# Fitting an antibody to a charged site on a mussel VWFC protein

A surface that mixes positive, negative and uncharged side chains poses a hard chemical problem. A binder must replace the water around those charges while fitting against the groups between them. Here that surface belonged to a VWFC domain-containing protein from the mussel Mytilus, possibly just one domain of it, and the binder was an antibody Fv.

Target sequence: MIATVILPLNPPLSLDCVYKGRVITNGTDYVSTGDCIKCRCSKGVMNCCSIGIRITSKPDDCKVVPDGPCSQKAVLIADETKPCPGGIGAVGR

Starting antibody: VH: EVQLQQSGAELVRPGALVKLSCKASGFTITSRFMHWVKQRPEQGLEWIGRILPSIDLIIYDPKFQGKASITADTSSNTAYLQLSSLTSEDTAVYYCARRGGPPGPLGLGYWGQGTSVTVSS VL: DIQMTQSPASLSVSVGETVTITCRASENIDYDLAWYQQKQGKSPQLLVYAADELADGVPSRFSGSGSGTQYSLKINSLQSEDFGNYYCQHYDDDSPWTFGGGTKLEIK

In silico complex, binder last:
Amino acid sequence: MIATVILPLNPPLSLDCVYKGRVITNGTDYVSTGDCIKCRCSKGVMNCCSIGIRITSKPDDCKVVPDGPCSQKAVLIADETKPCPGGIGAVGR
Amino acid sequence: EVQLQQSGAELVRPGALVKLSCKASGFTITSRFMHWVKQRPEQGLEWIGRILPSIDLIIYDPKFQGKASITADTSSNTAYLQLSSLTSEDTAVYYCARRGGPPGPLGLGYWGQGTSVTVSS
Amino acid sequence: DIQMTQSPASLSVSVGETVTITCRASENIDYDLAWYQQKQGKSPQLLVYAADELADGVPSRFSGSGSGTQYSLKINSLQSEDFGNYYCQHYDDDSPWTFGGGTKLEIK
Repeated sequence: MIATVILPLNPPLSLDCVYKGRVITNGTDYVSTGDCIKCRCSKGVMNCCSIGIRITSKPDDCKVVPDGPCSQKAVLIADETKPCPGGIGAVGR
Repeated sequence: EVQLQQSGAELVRPGALVKLSCKASGFTITSRFMHWVKQRPEQGLEWIGRILPSIDLIIYDPKFQGKASITADTSSNTAYLQLSSLTSEDTAVYYCARRGGPPGPLGLGYWGQGTSVTVSS
Repeated sequence: DIQMTQSPASLSVSVGETVTITCRASENIDYDLAWYQQKQGKSPQLLVYAADELADGVPSRFSGSGSGTQYSLKINSLQSEDFGNYYCQHYDDDSPWTFGGGTKLEIK
């Protein structure tokens, strides 16, 4: 009887992570486009990197426009449907 | 070697008009924004506007609409700033400037020496 | 229209000290920020662009940082040639550019 109901003395604690009130499953990635980060939950620890690129240099006849919520791209001022042909510098966020 | 050579100092009367020049060497202004910046004595910097000659695109700060007229002459490789209806508020040093080269910084990496304009009765 | 609030308006410090100047934008400018140095009687010179990229030839004792609406310029181990005026600036391809009010950096 007692042997059939023996509970572990120290049951495993959850190794999931919490980020801004959201539960992230252990061993999974989490992406926030609002914060522009990608995180991995490993055994209760969130390891985060910024995502996306930003333009740091371009020709004057090009302009910077959004490329999704976390990135930028360069297009021709004269025709914004065409990509900037070159001379672009970019870095990670 | 990129250089921006500005015209000489101006002493002018209220209500008059002045045209300042900025001659570029070491590059052609055709595909480059040429910027103008104002600095009153003991004051900060104020961006006036810019021109991209290749497509005749001119952008002004609203505070300078009707005061400033920016033009360029690609055959002489020179940008111009015209100021009209001058008052004492227009007494300042005026700079022309350009962004760094491609690829280059998005800020103003090259500046002229400045032109002093003094408006006095 | 984006407004740039720069502080302090002036600083009096000694050679060898570390200085931080701050700049606040009225809305998110997403790293579109430059810093300039202007010495008495001279044209401004670009120090930093894209919030944290040093312009060519700028000593490594200068550094830019920040994101969103809050940005800073830090000068480590201040040298005698670093005294002068400093300006932050928001730049944009589609709208007017704006400068901060400036910071005068003086020797104590």

All structures and outcomes below were computational predictions, and none was measured in a laboratory. Residues marked VH or VL belong to the antibody and all others to the target, numbered sequentially along each chain. Each candidate carried one swap and was compared with the parent sequence, the best design up to that point.

## 1. VH F33W

VH F33W, in CDR-H1, left the prediction essentially unchanged. The phenylalanine had packed against Asp60 and Ile77, with a backbone hydrogen bond to Asp60. Tryptophan kept all this and added a hydrogen bond to the Asp60 backbone, without evident benefit.

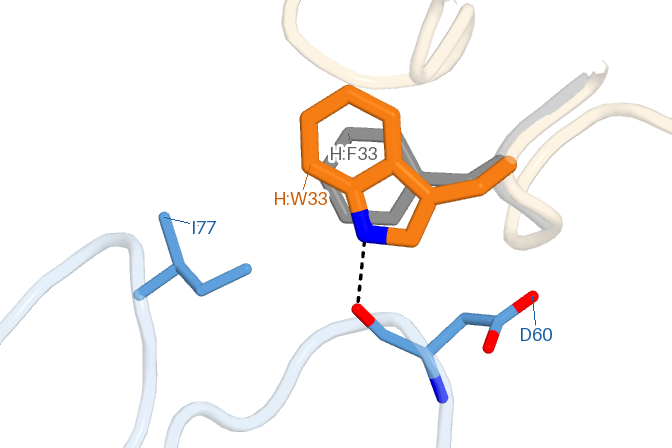
VH F33W is shown beside Asp60 and Ile77, with the old side chain gray, the new one orange and target residues blue. In every panel, a dashed line is a polar contact in that particular model; the description keeps to bonds found in a majority of the models.

## 2. VH L106V

The CDR-H3 swap VH L106V made no appreciable difference to the calculation. Leucine had lain against Thr56, Ser57 and Lys58, whereas the shorter valine only grazed Thr56 and Ser57. That packing appeared dispensable.

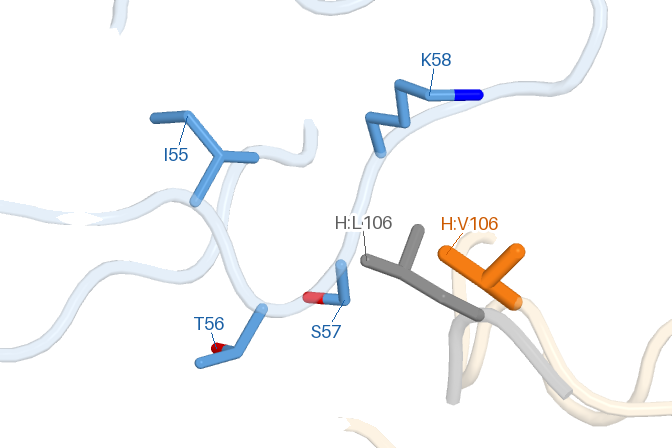
VH L106V is shown with Ile55, Thr56, Ser57 and Lys58.

## 3. VH R32L

VH R32L, in CDR-H1, was strongly disfavored by the calculation. Arginine had packed on Asp60 and formed a salt bridge with it. With leucine, which cannot pair with a carboxylate, the antibody could not be placed reliably. The charge pair may have helped anchor the starting complex.

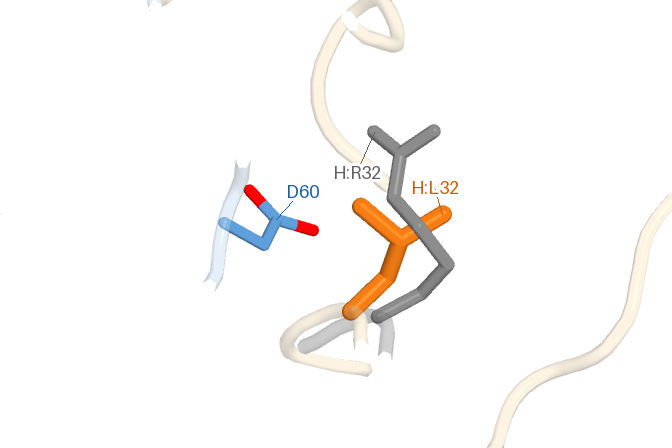
VH R32L, superimposed on the parent's pose, is shown near Asp60.

## 4. VH F33I

With VH F33I, the candidate came out ahead in the prediction and became the parent sequence. Isoleucine kept the packing and backbone hydrogen bond to Asp60 but gave up Ile77. Meanwhile, VH Arg99 and VH Pro103 settled against Lys58. A smaller side chain than phenylalanine or tryptophan may have let CDR-H3 sit closer.

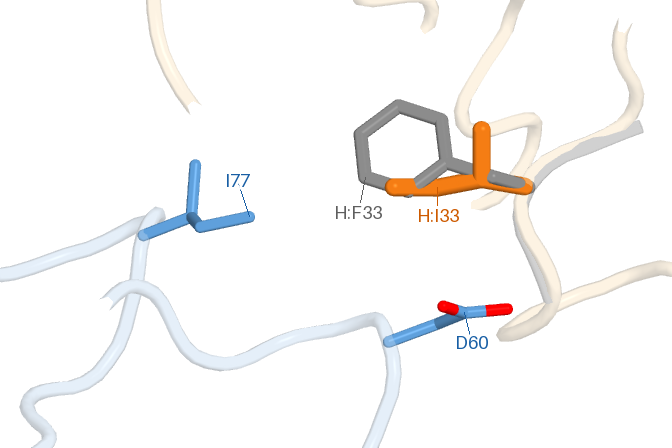
VH F33I is shown with Asp60 and Ile77.

## 5. VL Y49V

The framework swap VL Y49V was predicted to be roughly neutral. Tyrosine had rested on Thr56, while valine made no lasting contact. VH Arg99 left Lys58, VH Leu106 left Ser57, and VL Ala50 lost its backbone hydrogen bond to Arg54. Why these losses cost so little was unclear.

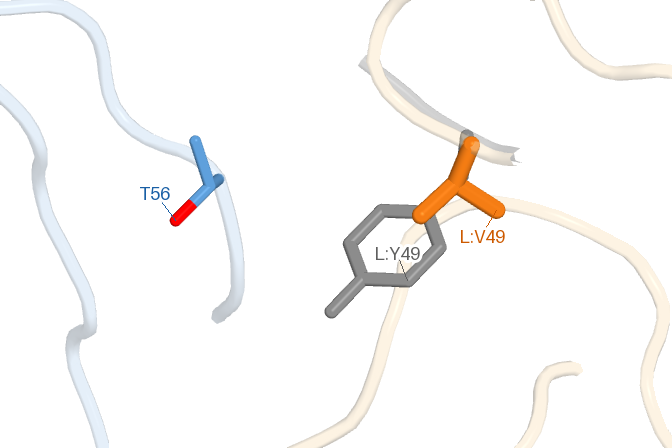
VL Y49V is shown near Thr56.

## 6. VH L106Y

VH L106Y made the modelled interaction weaker. Of leucine's partners, tyrosine retained only Lys58. VH Arg99 and VH Pro103 stopped packing on Lys58, and VL Tyr49 came off Thr56. Since valine had been tolerated, the ring was probably too bulky for this space.

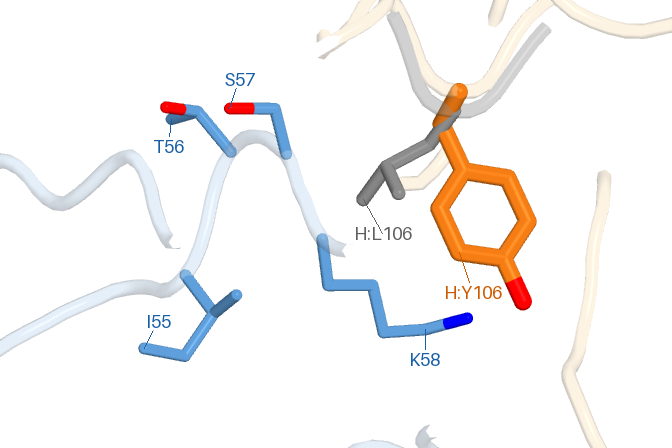
VH L106Y is shown alongside Ile55, Thr56, Ser57 and Lys58.

## 7. VH L106S

VH L106S came out level with the parent sequence. Serine traded leucine's packing for a hydrogen bond to the Thr56 backbone, and VL Asp30 gained one to Gln72. VH Arg99 and VH Pro103 again left Lys58, and VL Glu53 loosened from Thr56. Avoiding bulk seemed to matter more here than being hydrophobic.

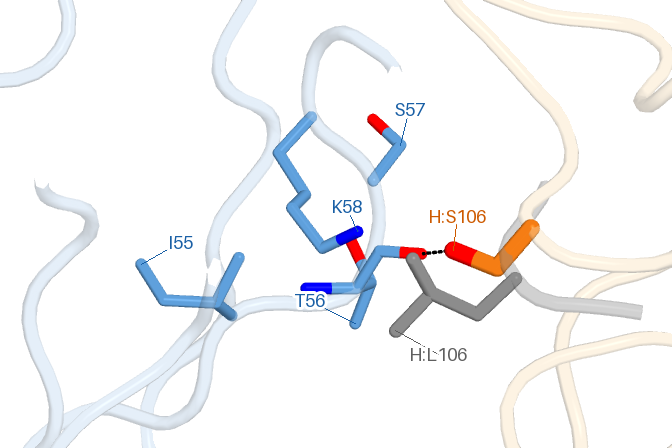
VH L106S is shown against Ile55, Thr56, Ser57 and Lys58.

## 8. VL D52P

The calculation was indifferent to VL D52P, in CDR-L2. Proline removed the aspartate's salt bridge with Arg54 and made no stable contact, while VL Glu53 again eased off Thr56. Salt bridges can contribute little, because both charges must shed water to pair.

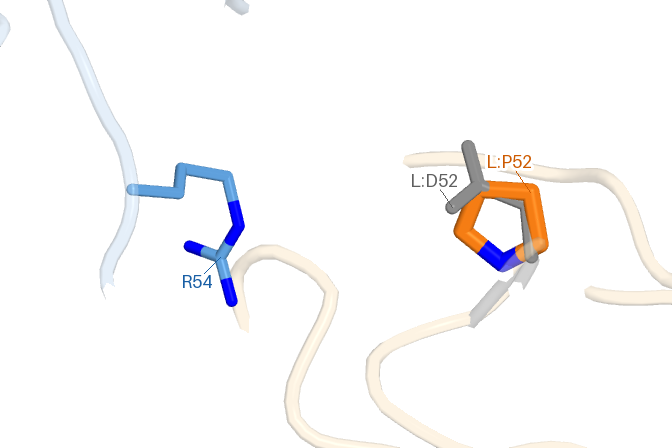
VL D52P is shown near Arg54.

## 9. VH G104A

VH G104A, in CDR-H3, had no clear predicted effect. Glycine had only brushed Thr56, Ser57 and Lys58, whereas alanine formed a backbone-to-backbone hydrogen bond with Lys58. However, VH Pro103 lost its packing on Lys58 and Gly87, perhaps cancelling the gain.

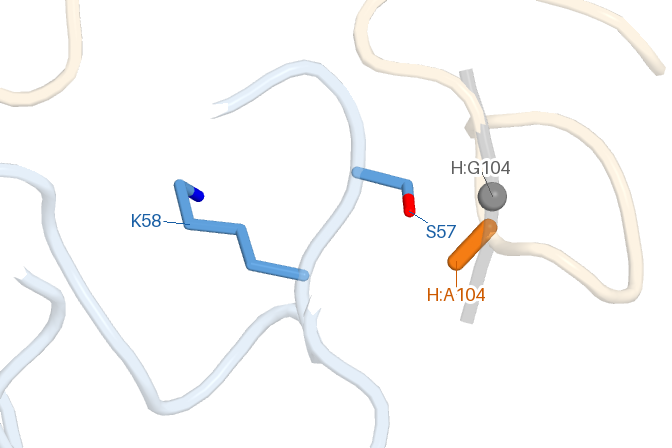
VH G104A is shown with Ser57 and Lys58.

## 10. VH P105I

The predicted effect of VH P105I was positive, and this CDR-H3 swap was carried forward. Like proline, isoleucine merely skimmed Thr56 and Ser57. Next door, VH Gly104 gained a backbone-to-backbone hydrogen bond with Lys58, while VH Pro103 stopped packing on that lysine.

Removing proline's ring may have freed the loop to fit better. A similar bond had brought no net gain in candidate 9, so the bond alone was an incomplete explanation.

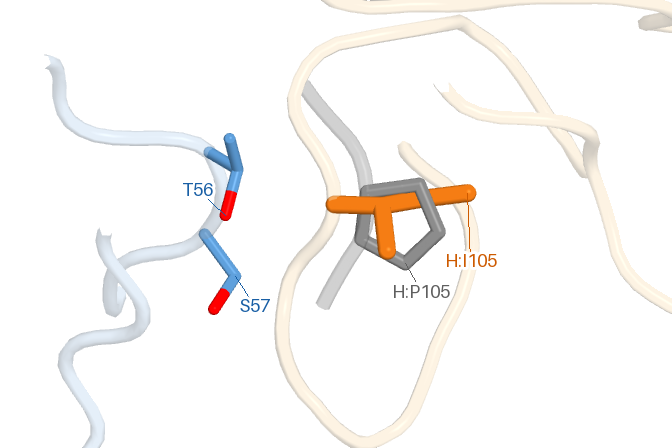
VH P105I is shown beside Thr56 and Ser57.

## 11. VL E53I

The candidate carrying VL E53I, in CDR-L2, was predicted to bind more tightly and became the parent sequence. Glutamate had made only glancing contact with Thr56 and Val91. Isoleucine packed on Thr56, although VL Ala50 lost its packing there and VH Leu106 left Ser57. A hydrocarbon side chain plausibly suited threonine's methyl group better than a carboxylate did.

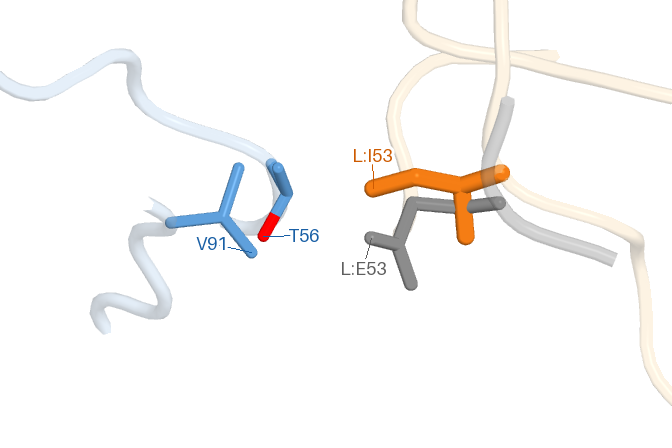
VL E53I is shown with Thr56 and Val91.

## 12. VH S54K

VH S54K, in CDR-H2, neither gained nor lost ground in the prediction. Serine had made no persistent contact, and lysine reached Asp61 to form a salt bridge. Dehydrating and ordering the flexible lysine may have offset the attraction.

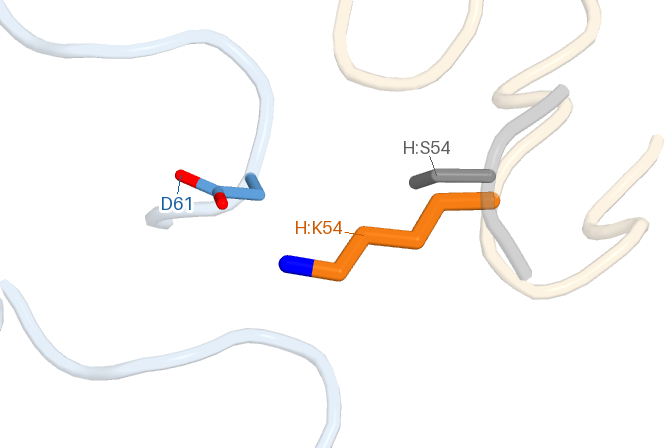
VH S54K is shown near Asp61.

## 13. VL D52Y

With VL D52Y, the modelled interaction stayed about as strong. Tyrosine found no steady partner in place of the Arg54 salt bridge. Instead, VL Asp30 and VL Asp32 paired with that arginine, and a backbone hydrogen bond to it shifted from VL Ala50 to VL Asp30. Nearby acids may have compensated, although proline had been tolerated without that rearrangement.

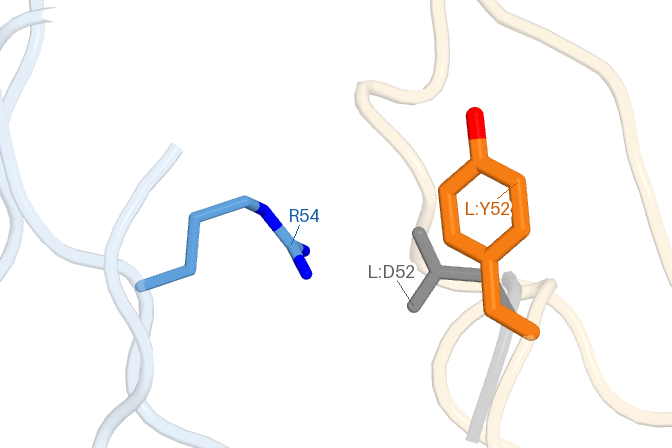
VL D52Y is shown with Arg54.

## 14. VL D30Y

VL D30Y, in CDR-L1, came out behind in the prediction. Aspartate had formed a salt bridge with Arg93, but tyrosine only grazed Gln72. VL Asp32 gained a hydrogen bond to Gln72, and VH Leu52 lost its packing on Asp61. The missing charge was a likely cause, though added bulk could have contributed.

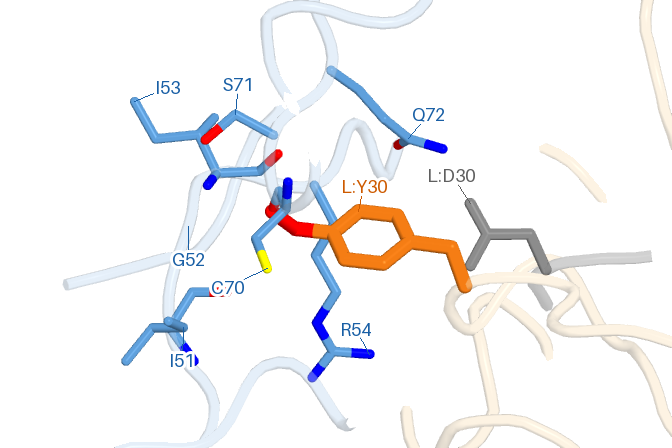
VL D30Y is shown among target residues including Ile53, Arg54, Ser71 and Gln72.

## 15. VL D52P

Tried on the updated parent sequence, VL D52P again left predicted binding about the same. The salt bridge gave way to a faint touch between proline and Arg54, reinforcing the inference that this aspartate was optional.

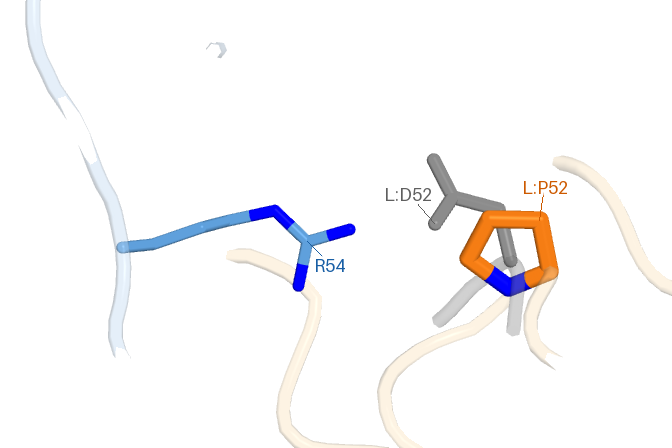
VL D52P is shown beside Arg54.

## 16. VL D30E

The calculation rated VL D30E on a par with the parent sequence. Glutamate preserved the salt bridge with Arg93 despite its extra methylene. Together with the tyrosine result, this suggested that negative charge mattered more than exact length.

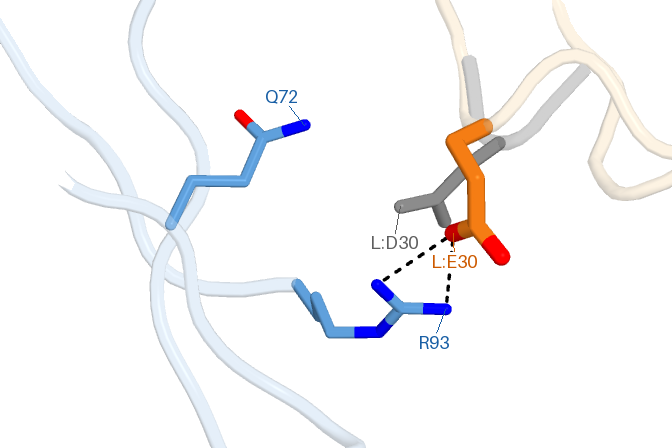
VL D30E is shown with Gln72 and Arg93.

## 17. VL Y31N

The modelled interaction became much weaker with VL Y31N, in CDR-L1. Asparagine still packed on Arg54, as tyrosine had, and VH Arg32 regained a salt bridge with Asp60, so the contacts did not explain the drop. An aromatic face can stabilize arginine's flat, charged end in a way a small amide cannot, which might account for it.

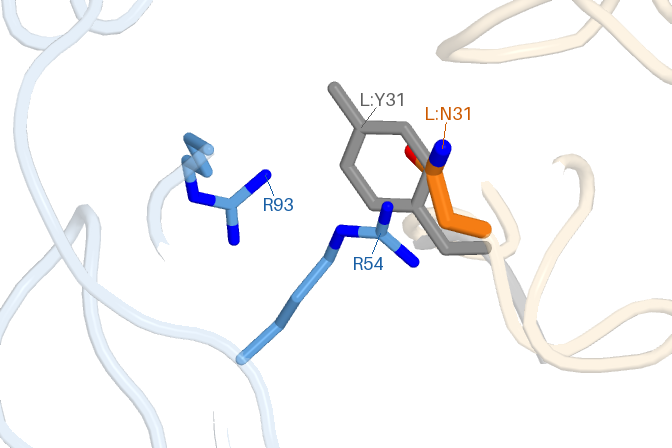
VL Y31N is shown with Arg54 and Arg93.

## The resulting design

The best design overall was candidate 11, combining VH F33I, VH P105I and VL E53I. It came out far ahead of the starting antibody in the prediction, with a moderately confident interface.

Final antibody: VH: EVQLQQSGAELVRPGALVKLSCKASGFTITSRIMHWVKQRPEQGLEWIGRILPSIDLIIYDPKFQGKASITADTSSNTAYLQLSSLTSEDTAVYYCARRGGPPGILGLGYWGQGTSVTVSS VL: DIQMTQSPASLSVSVGETVTITCRASENIDYDLAWYQQKQGKSPQLLVYAADILADGVPSRFSGSGSGTQYSLKINSLQSEDFGNYYCQHYDDDSPWTFGGGTKLEIK

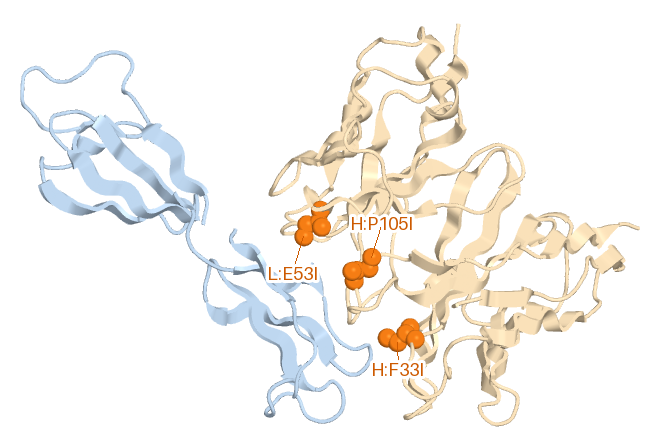
The whole final complex is shown with the target pale blue, the antibody pale orange and side chains that differ from the start as orange spheres.

## What this target wants from a binder

The modelled interface centered on the stretch from Arg54 to Asp61. Along it, the predictions favored tyrosine at VL 31 against Arg54, isoleucine at VL 53 against Thr56, and isoleucine over an aromatic ring at VH 33 beside Asp60. In CDR-H3, they favored isoleucine over proline at VH 105, with VH Gly104 bonding to the Lys58 backbone. Leucine, valine or serine served at VH 106.

Among the charges, the predictions favored an acid at VL 30 facing Arg93. They also favored arginine at VH 32, although that was tested only in the starting design, and VH Arg99 paired with Asp60 in the final model. VL Asp93 paired with Lys58 and VL Asp94 with Lys63, but neither was varied. Salt bridges from VL 52 and VH 54 made little predicted difference.

The calculations argued against tyrosine at VH 106 or VL 30, and most strongly against leucine at VH 32 or asparagine at VL 31.